Biochemist: The site on YhbY, a ribosome assembly RNA-binding protein from a Coxiellaceae bacterium, mixes many glutamates and some basic residues with a few greasy side chains. How does a nanobody grip such a polar surface?

Target: MNKHELLELRRECHHLKPVIWLGNQGYTDAVAAEIERALDSHELIKIKVNTADKAERDSLANHLCESHHAELIQRIGQTVCIYRESGDNE

Starting nanobody: EVQLVESGGGLVQAGGSLRLSCAASGSIGDVTASRWYRQAPGKQRELVASIFSAGFAKYVDSVKGRFTISRDNAENTLYLQMNSLKPEDTAVYYCWDVAYGPDGPEYWGQGTQVTVSS

The predicted pose of the binder on its target:
Amino acid sequence: MNKHELLELRRECHHLKPVIWLGNQGYTDAVAAEIERALDSHELIKIKVNTADKAERDSLANHLCESHHAELIQRIGQTVCIYRESGDNE
Amino acid sequence: EVQLVESGGGLVQAGGSLRLSCAASGSIGDVTASRWYRQAPGKQRELVASIFSAGFAKYVDSVKGRFTISRDNAENTLYLQMNSLKPEDTAVYYCWDVAYGPDGPEYWGQGTQVTVSS
């Protein structure tokens, strides 16, 4: 992804509401399935990460991106935007 | 019930232009992305172009530089400007919107025929 595309996706992120909430239950199989559906449909999603500190939020954000093969677009407070191009694009 | 309705298709000579429009019959909520797809006879439906709500657009390689996707958010209308048309662009063109949310509903149009003669 080039710098122009990244900046445009970051602009898009400011318009998004969180669609998935990582709360007291943490990162479960059900949450992972929800993230997969959201990425397949929307490609760009915002996730609320309710953790006690910034280091834990950053670690979880990296884990989400690795696990779902998504790119980290932006961190905004307790939210993170991730992007994955749809496989239907061939 | 909300439906998407395409218009602007027709018969055109190679090298010509068409502008497709897609309008919703009602409110479809917070649209995050819009797309044009096309399906030629005997082929699978393929993505042509997509646009996010703030204007970031993507295109399949075969139409880059010839087609322009755009959206008028105030009128809730999606457009596809098709220039330098080729016989290979002949297909039924469908518009598609997705509303934001965990189960974000997808809306499809019924399609409009574009025929490019050589």

Structural biologist: Numbering runs sequentially along each chain, without an antibody scheme. All structures here are modeled, so every binding effect is a prediction rather than a measurement. Each design is compared with the reference, the best so far, and mutations are always in the binder.

Biochemist: F56 in CDR2 lies against target E5, E8 and L9, while Y100 in CDR3 covers target L16, K17, V19 and H42 and hydrogen-bonds to backbone. In which direction does F56N+Y100F push binding?

Structural biologist: Downward, by prediction. No reliable pose emerges, so losing either the ring at 56 or the hydroxyl at 100 could be responsible.

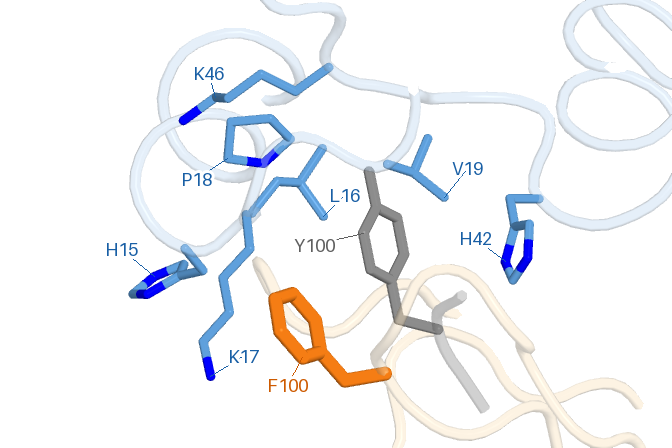
Y100F near target L16, K17, V19 and H42, with the old side chain gray, the new one orange and target residues blue. Each close-up shows one of several predicted models, with close polar atoms joined by dashes; only those that persist from model to model count as bonds in the text.

Biochemist: S53 hydrogen-bonds to target E12, and D103 grazes target R37. After S53D+D103G, does the binder bind more or less avidly?

Structural biologist: Apparently neither; predicted binding looks unchanged, and the reference stays. D53 bonds to target E12 through its backbone, which may explain why an acid is tolerated there.

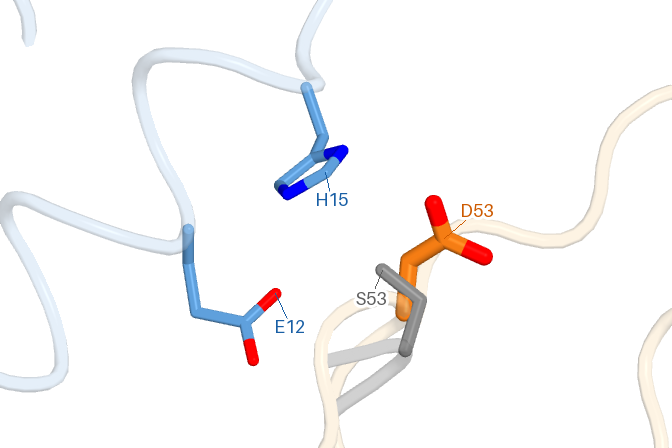
S53D beside target E12 and H15.

Biochemist: F52 rests on target E12 and L44, and Y100 on the patch around target V19. With F52H+Y100M, would binding get stronger?

Structural biologist: No, it is expected to weaken, and the docking becomes uncertain. Both sites may need their large rings, though their effects can't be separated.

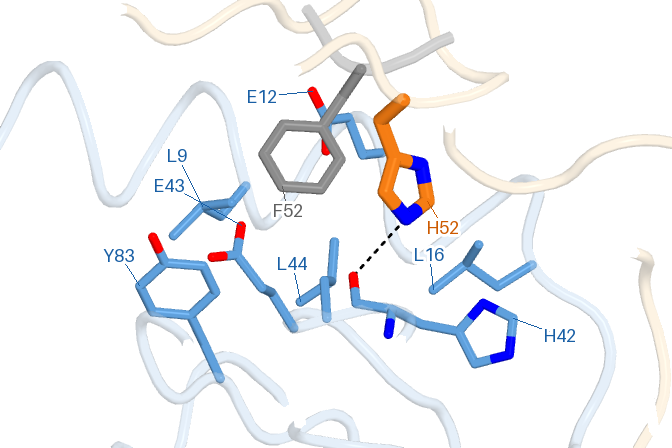
F52H among target L9, E12, E43 and L44.

Biochemist: S53 bonds to target E12, and P102 sits against target V19. Report the expected outcome of S53R+P102A.

Structural biologist: Likely much improved, and this becomes the reference. R53 makes a backbone bond to target E12, A102 only brushes the target, and Y100 now reaches target I45, although R35 loses its salt bridge to target E43. These contacts hardly explain so large a gain. Removing proline may let CDR3 settle, or arginine may suit the acidic surroundings.

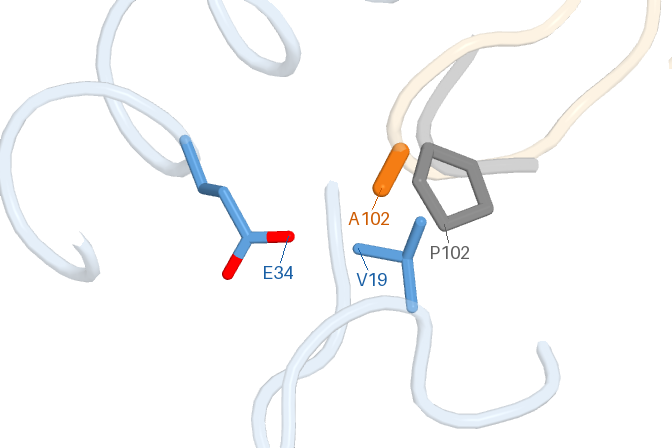
P102A near target V19 and E34.

Biochemist: G55 and F56 both make backbone bonds to target E12, with the ring lying along that helix. How does binding shift, if at all, with G55A+F56M?

Structural biologist: The prediction shifts sharply downward, with no dependable pose. The turn may need glycine's flexibility, or methionine may be a poor substitute for a flat ring.

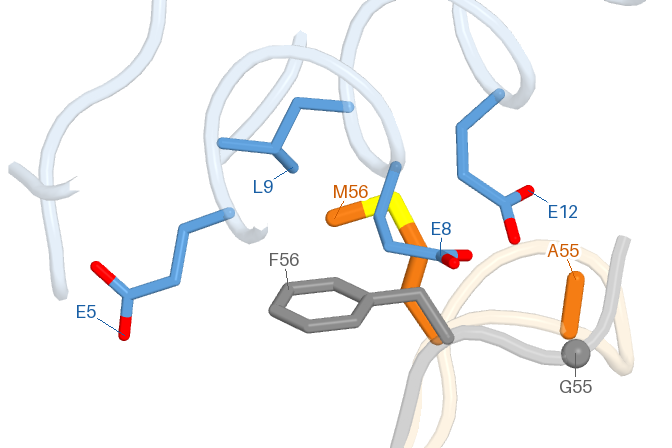
G55A+F56M beside target E5, E8, L9 and E12.

Biochemist: F52 touches target E12 and L44, and F56 spans target E5 to E12. Which way does F52G+F56P push binding?

Structural biologist: Far downward in the model. G52 has no stable contact, P56 just grazes target E5, and the binder moves, losing the backbone bonds from R53 and A54 to target E12. The rings probably help hold this loop in place.

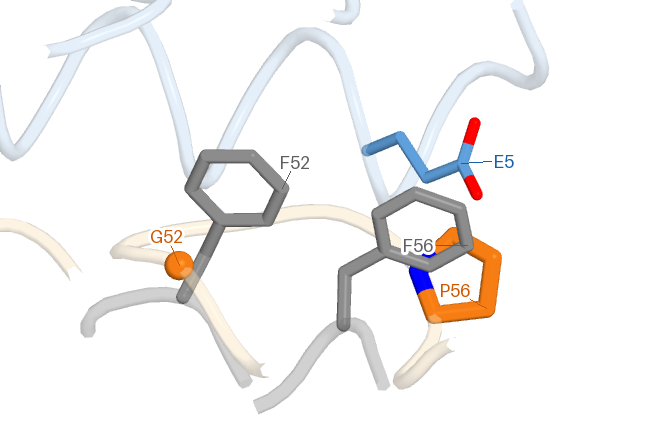
F52G+F56P with target E5.

Biochemist: T32 in CDR1 contacts target L16, while W96 and A99 skim target S41 and H42, respectively. Is binding more or less avid after T32W+W96S+A99N?

Structural biologist: Much less avid, the prediction suggests, and no convincing complex forms. Tryptophan may crowd position 32, or losing W96 may unsettle the base of CDR3.

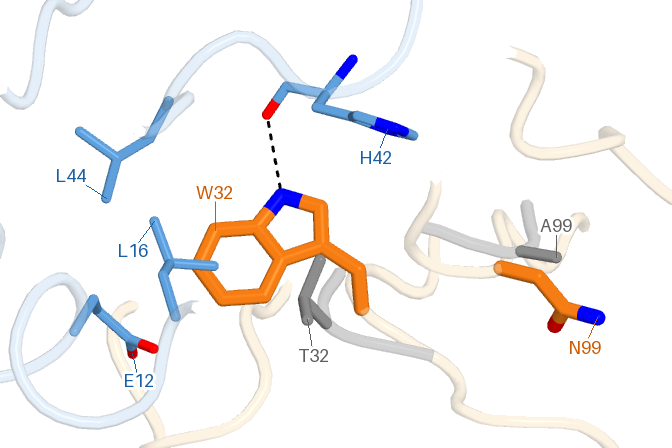
T32W+A99N near target E12, L16, H42 and L44.

Biochemist: V98 leans on target S41 and H42, and Y100 covers target L16, K17, V19, H42 and I45. Would V98I+Y100S strengthen binding?

Structural biologist: No, predicted binding weakens. I98 keeps the same partners, but S100 makes no lasting contact. The likelier cause is that serine leaves this largely hydrophobic patch uncovered.

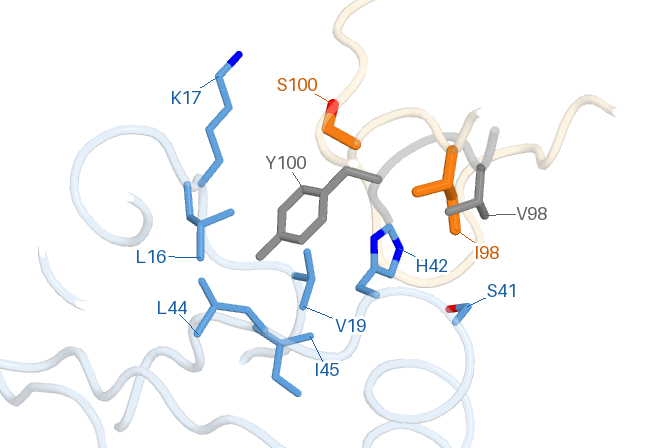
V98I+Y100S near target L16, V19, S41, H42 and I45.

Biochemist: R35 lightly touches target E43 and its surroundings, G55 bonds to target E12, and W96 skims target S41. What is expected of R35Y+G55Y+W96T?

Structural biologist: Likely severely impaired, without a trustworthy pose. Earlier designs replacing G55 or W96 also fare badly, but neither position is changed alone, so the blame stays uncertain.

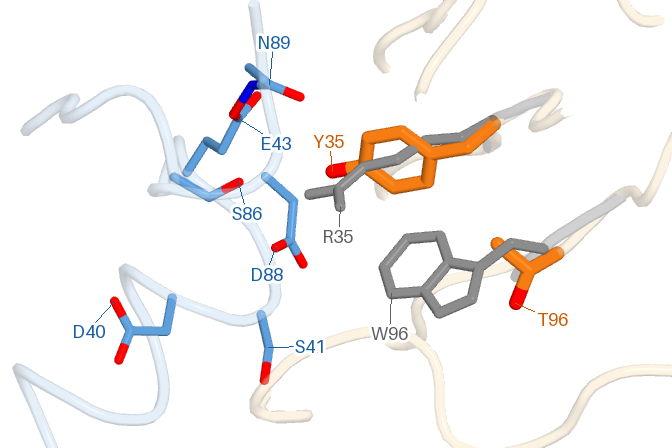
R35Y+W96T near target D40, S41, E43 and S86.

Biochemist: R53 has its backbone bond to target E12, and Y100 its broad patch, including target K17. How does binding shift with R53L+Y100R?

Structural biologist: Downward, as modeled. L53 keeps the bond and adds contact with target H15. R100 retains only target K17, placing positive charge beside positive charge. Lost packing and repulsion plausibly outweigh what leucine adds.

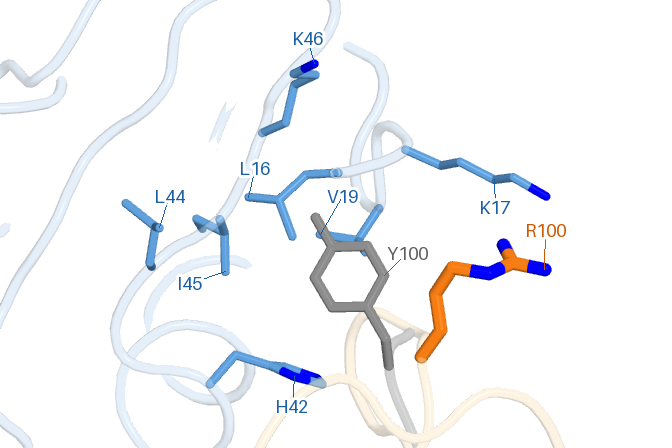
Y100R near target L16, K17, V19 and H42.

Biochemist: T32 touches target L16, F52 target E12 and L44, and F56 the helix from target E5 to E12. Where does T32A+F52Y+F56Y push binding?

Structural biologist: Downward, by prediction. A32 contacts target H42, and Y56 preserves the old contacts. Y52 hydrogen-bonds to target E43 but leaves L44, while binder K58 loses its salt bridge to that glutamate. The new hydroxyl may simply displace a better partner.

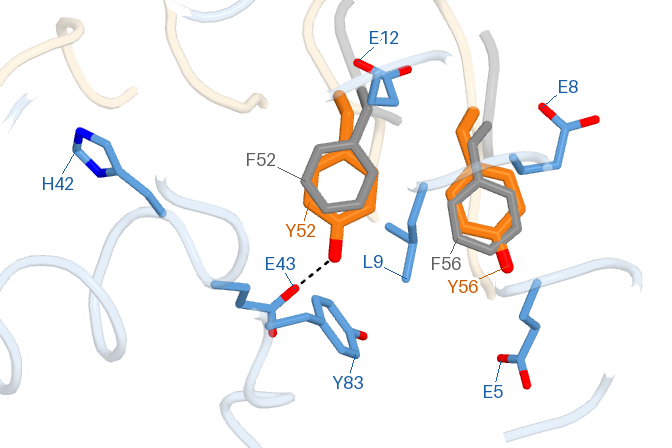
F52Y+F56Y near target E5, L9, E12 and E43.

Biochemist: T32 meets target L16, Y100 fills its patch, and G101 makes a backbone bond to target H42. More or less avid after T32N+Y100L+G101P?

Structural biologist: Far less avid, the model suggests. N32 hydrogen-bonds to target H42 and P101 keeps the backbone bond, but L100 only brushes target V19 and H42. Hydrophobicity without a broad ring seems insufficient at 100, although proline could also strain the loop.

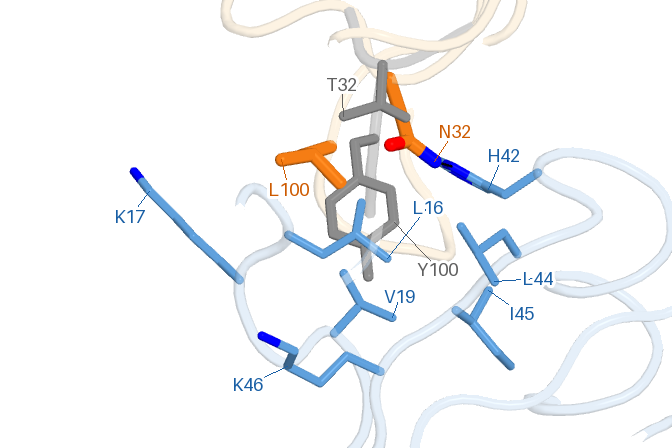
T32N+Y100L near target L16, K17, V19 and H42.

Biochemist: A33 has no regular contact, Y100 covers the patch around target V19, and D103 pairs with target R37 but sits near target E34. Would A33L+Y100W+D103G strengthen binding?

Structural biologist: Yes, it is predicted to, and this becomes the reference. L33 lies against target E43, W100 contacts target V19, A38 and H42, and G103 stays clear. Binder R35 regains its bridge to target E43 as K58 loses its own. Added nonpolar surface and relief from target E34's repulsion could both help, but no mutation earns sole credit.

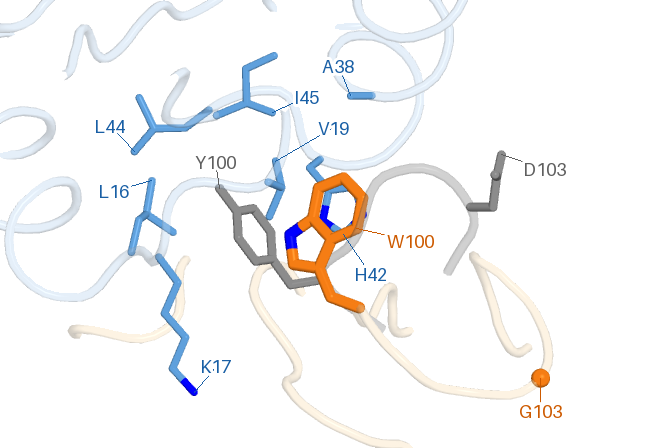
Y100W+D103G near target V19, A38 and H42.

Biochemist: R53 and A54 make backbone bonds to target E12, with A54 also touching target H15, and W100 rests on target V19, A38 and H42. Give the expected outcome of R53S+A54S+W100D.

Structural biologist: Likely greatly impaired. Both serines hydrogen-bond to target E12, but G55 loses its bond there, and D100 touches only target K17. A small charged group probably cannot replace the ring's packing.

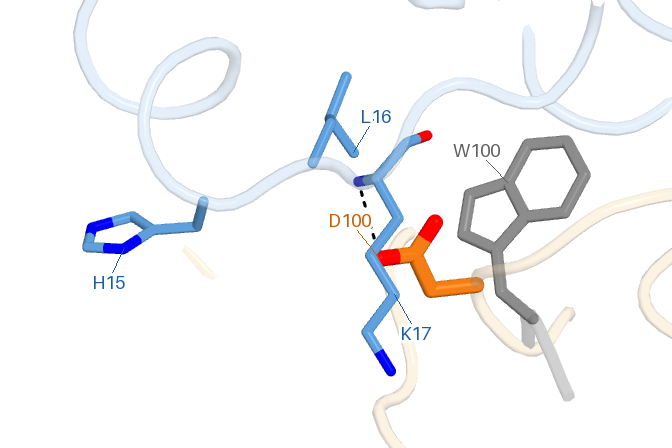
W100D near target H15, L16 and K17.

Biochemist: G29 makes no consistent contact, and T32 now hydrogen-bonds to target H42. Does binding shift with G29S+T32N?

Structural biologist: It shifts upward in the prediction, giving a new reference. S29 stays off the target, N32 settles against target L16, and W100 extends to target L16 and I45. The gain may come indirectly, through better seating of the ring. It also suggests N32 was not the main liability alongside L100 and P101.

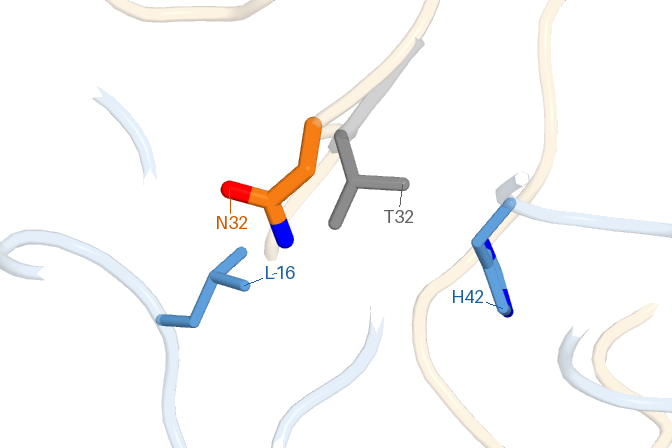
T32N beside target L16 and H42.

Biochemist: R53 has its backbone bond to target E12, and A102 bonds backbone to backbone with target A38. In which direction does R53K+A102E push binding?

Structural biologist: Downward, as computed. Both bonds survive, and E102 gains a salt bridge to target R37 but presses against target E34. Repulsion may outweigh the bridge, though the lysine could contribute too.

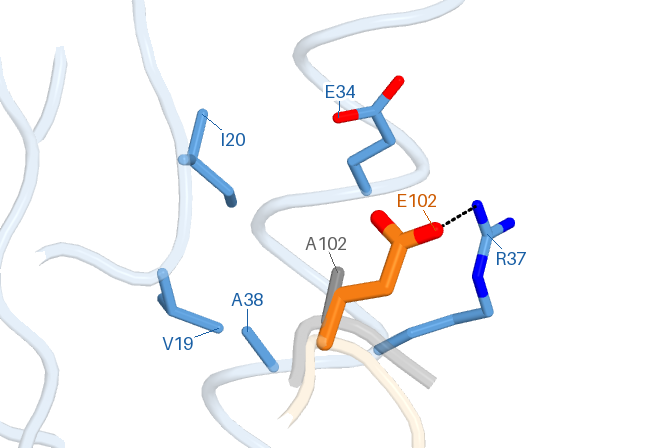
A102E near target E34, R37 and A38.

Biochemist: D30 forms a salt bridge with target K17, and L33 rests on target H42 and E43. More or less avid after D30Q+L33Q?

Structural biologist: Less avid, the model suggests. Q30 only grazes target H15 and K17, and Q33 trades packing for a hydrogen bond to target E43. That bond probably cannot repay the lost charge pair and nonpolar contact.

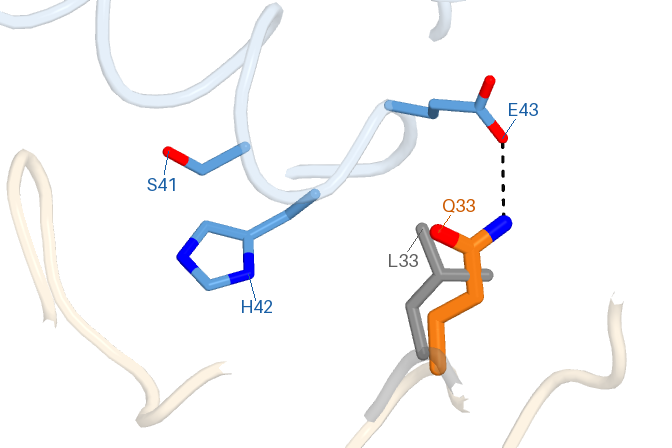
L33Q beside target S41, H42 and E43.

Biochemist: Which design comes out best overall?

Structural biologist: The one carrying S53R+P102A, A33L+Y100W+D103G and G29S+T32N. It has a confidently modeled interface and is predicted to bind far better than the start.

Final nanobody: EVQLVESGGGLVQAGGSLRLSCAASGSISDVNLSRWYRQAPGKQRELVASIFRAGFAKYVDSVKGRFTISRDNAENTLYLQMNSLKPEDTAVYYCWDVAWGAGGPEYWGQGTQVTVSS

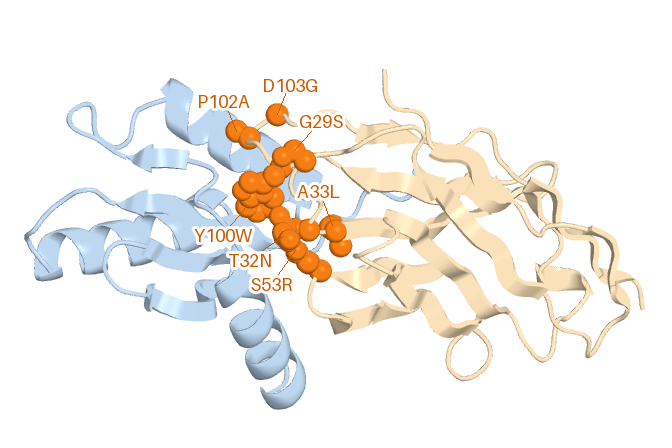
The final complex, with the target pale blue, the binder pale orange and side chains that differ from the start as orange spheres.

Biochemist: So what does this target want from a binder?

Structural biologist: The predictions favor aromatic packing in two places, with the caveat that every design changes several residues together. In CDR2, F52 and F56 cover target L9 and the neighboring glutamates, while the backbone from R53 to F56, including G55, holds target E12. In CDR3, position 100 wants a large ring with a hydrogen-bond donor, tryptophan or tyrosine, over target L16, K17, V19, H42 and I45. Small G101 and A102 make backbone bonds to target H42 and A38.

Around these anchors, the models favor modest-sized N32 against target L16, nonpolar L33 and V98 against target H42, and matched charges: D30 with target K17, R35 with target E43, and K58 with target E43 and E85. They disfavor small, aliphatic or charged residues at 100, replacing the CDR2 phenylalanines, G55 or W96, and placing an acid beside target E34. A new hydrogen bond or salt bridge does not by itself improve predicted binding, particularly when it costs packing.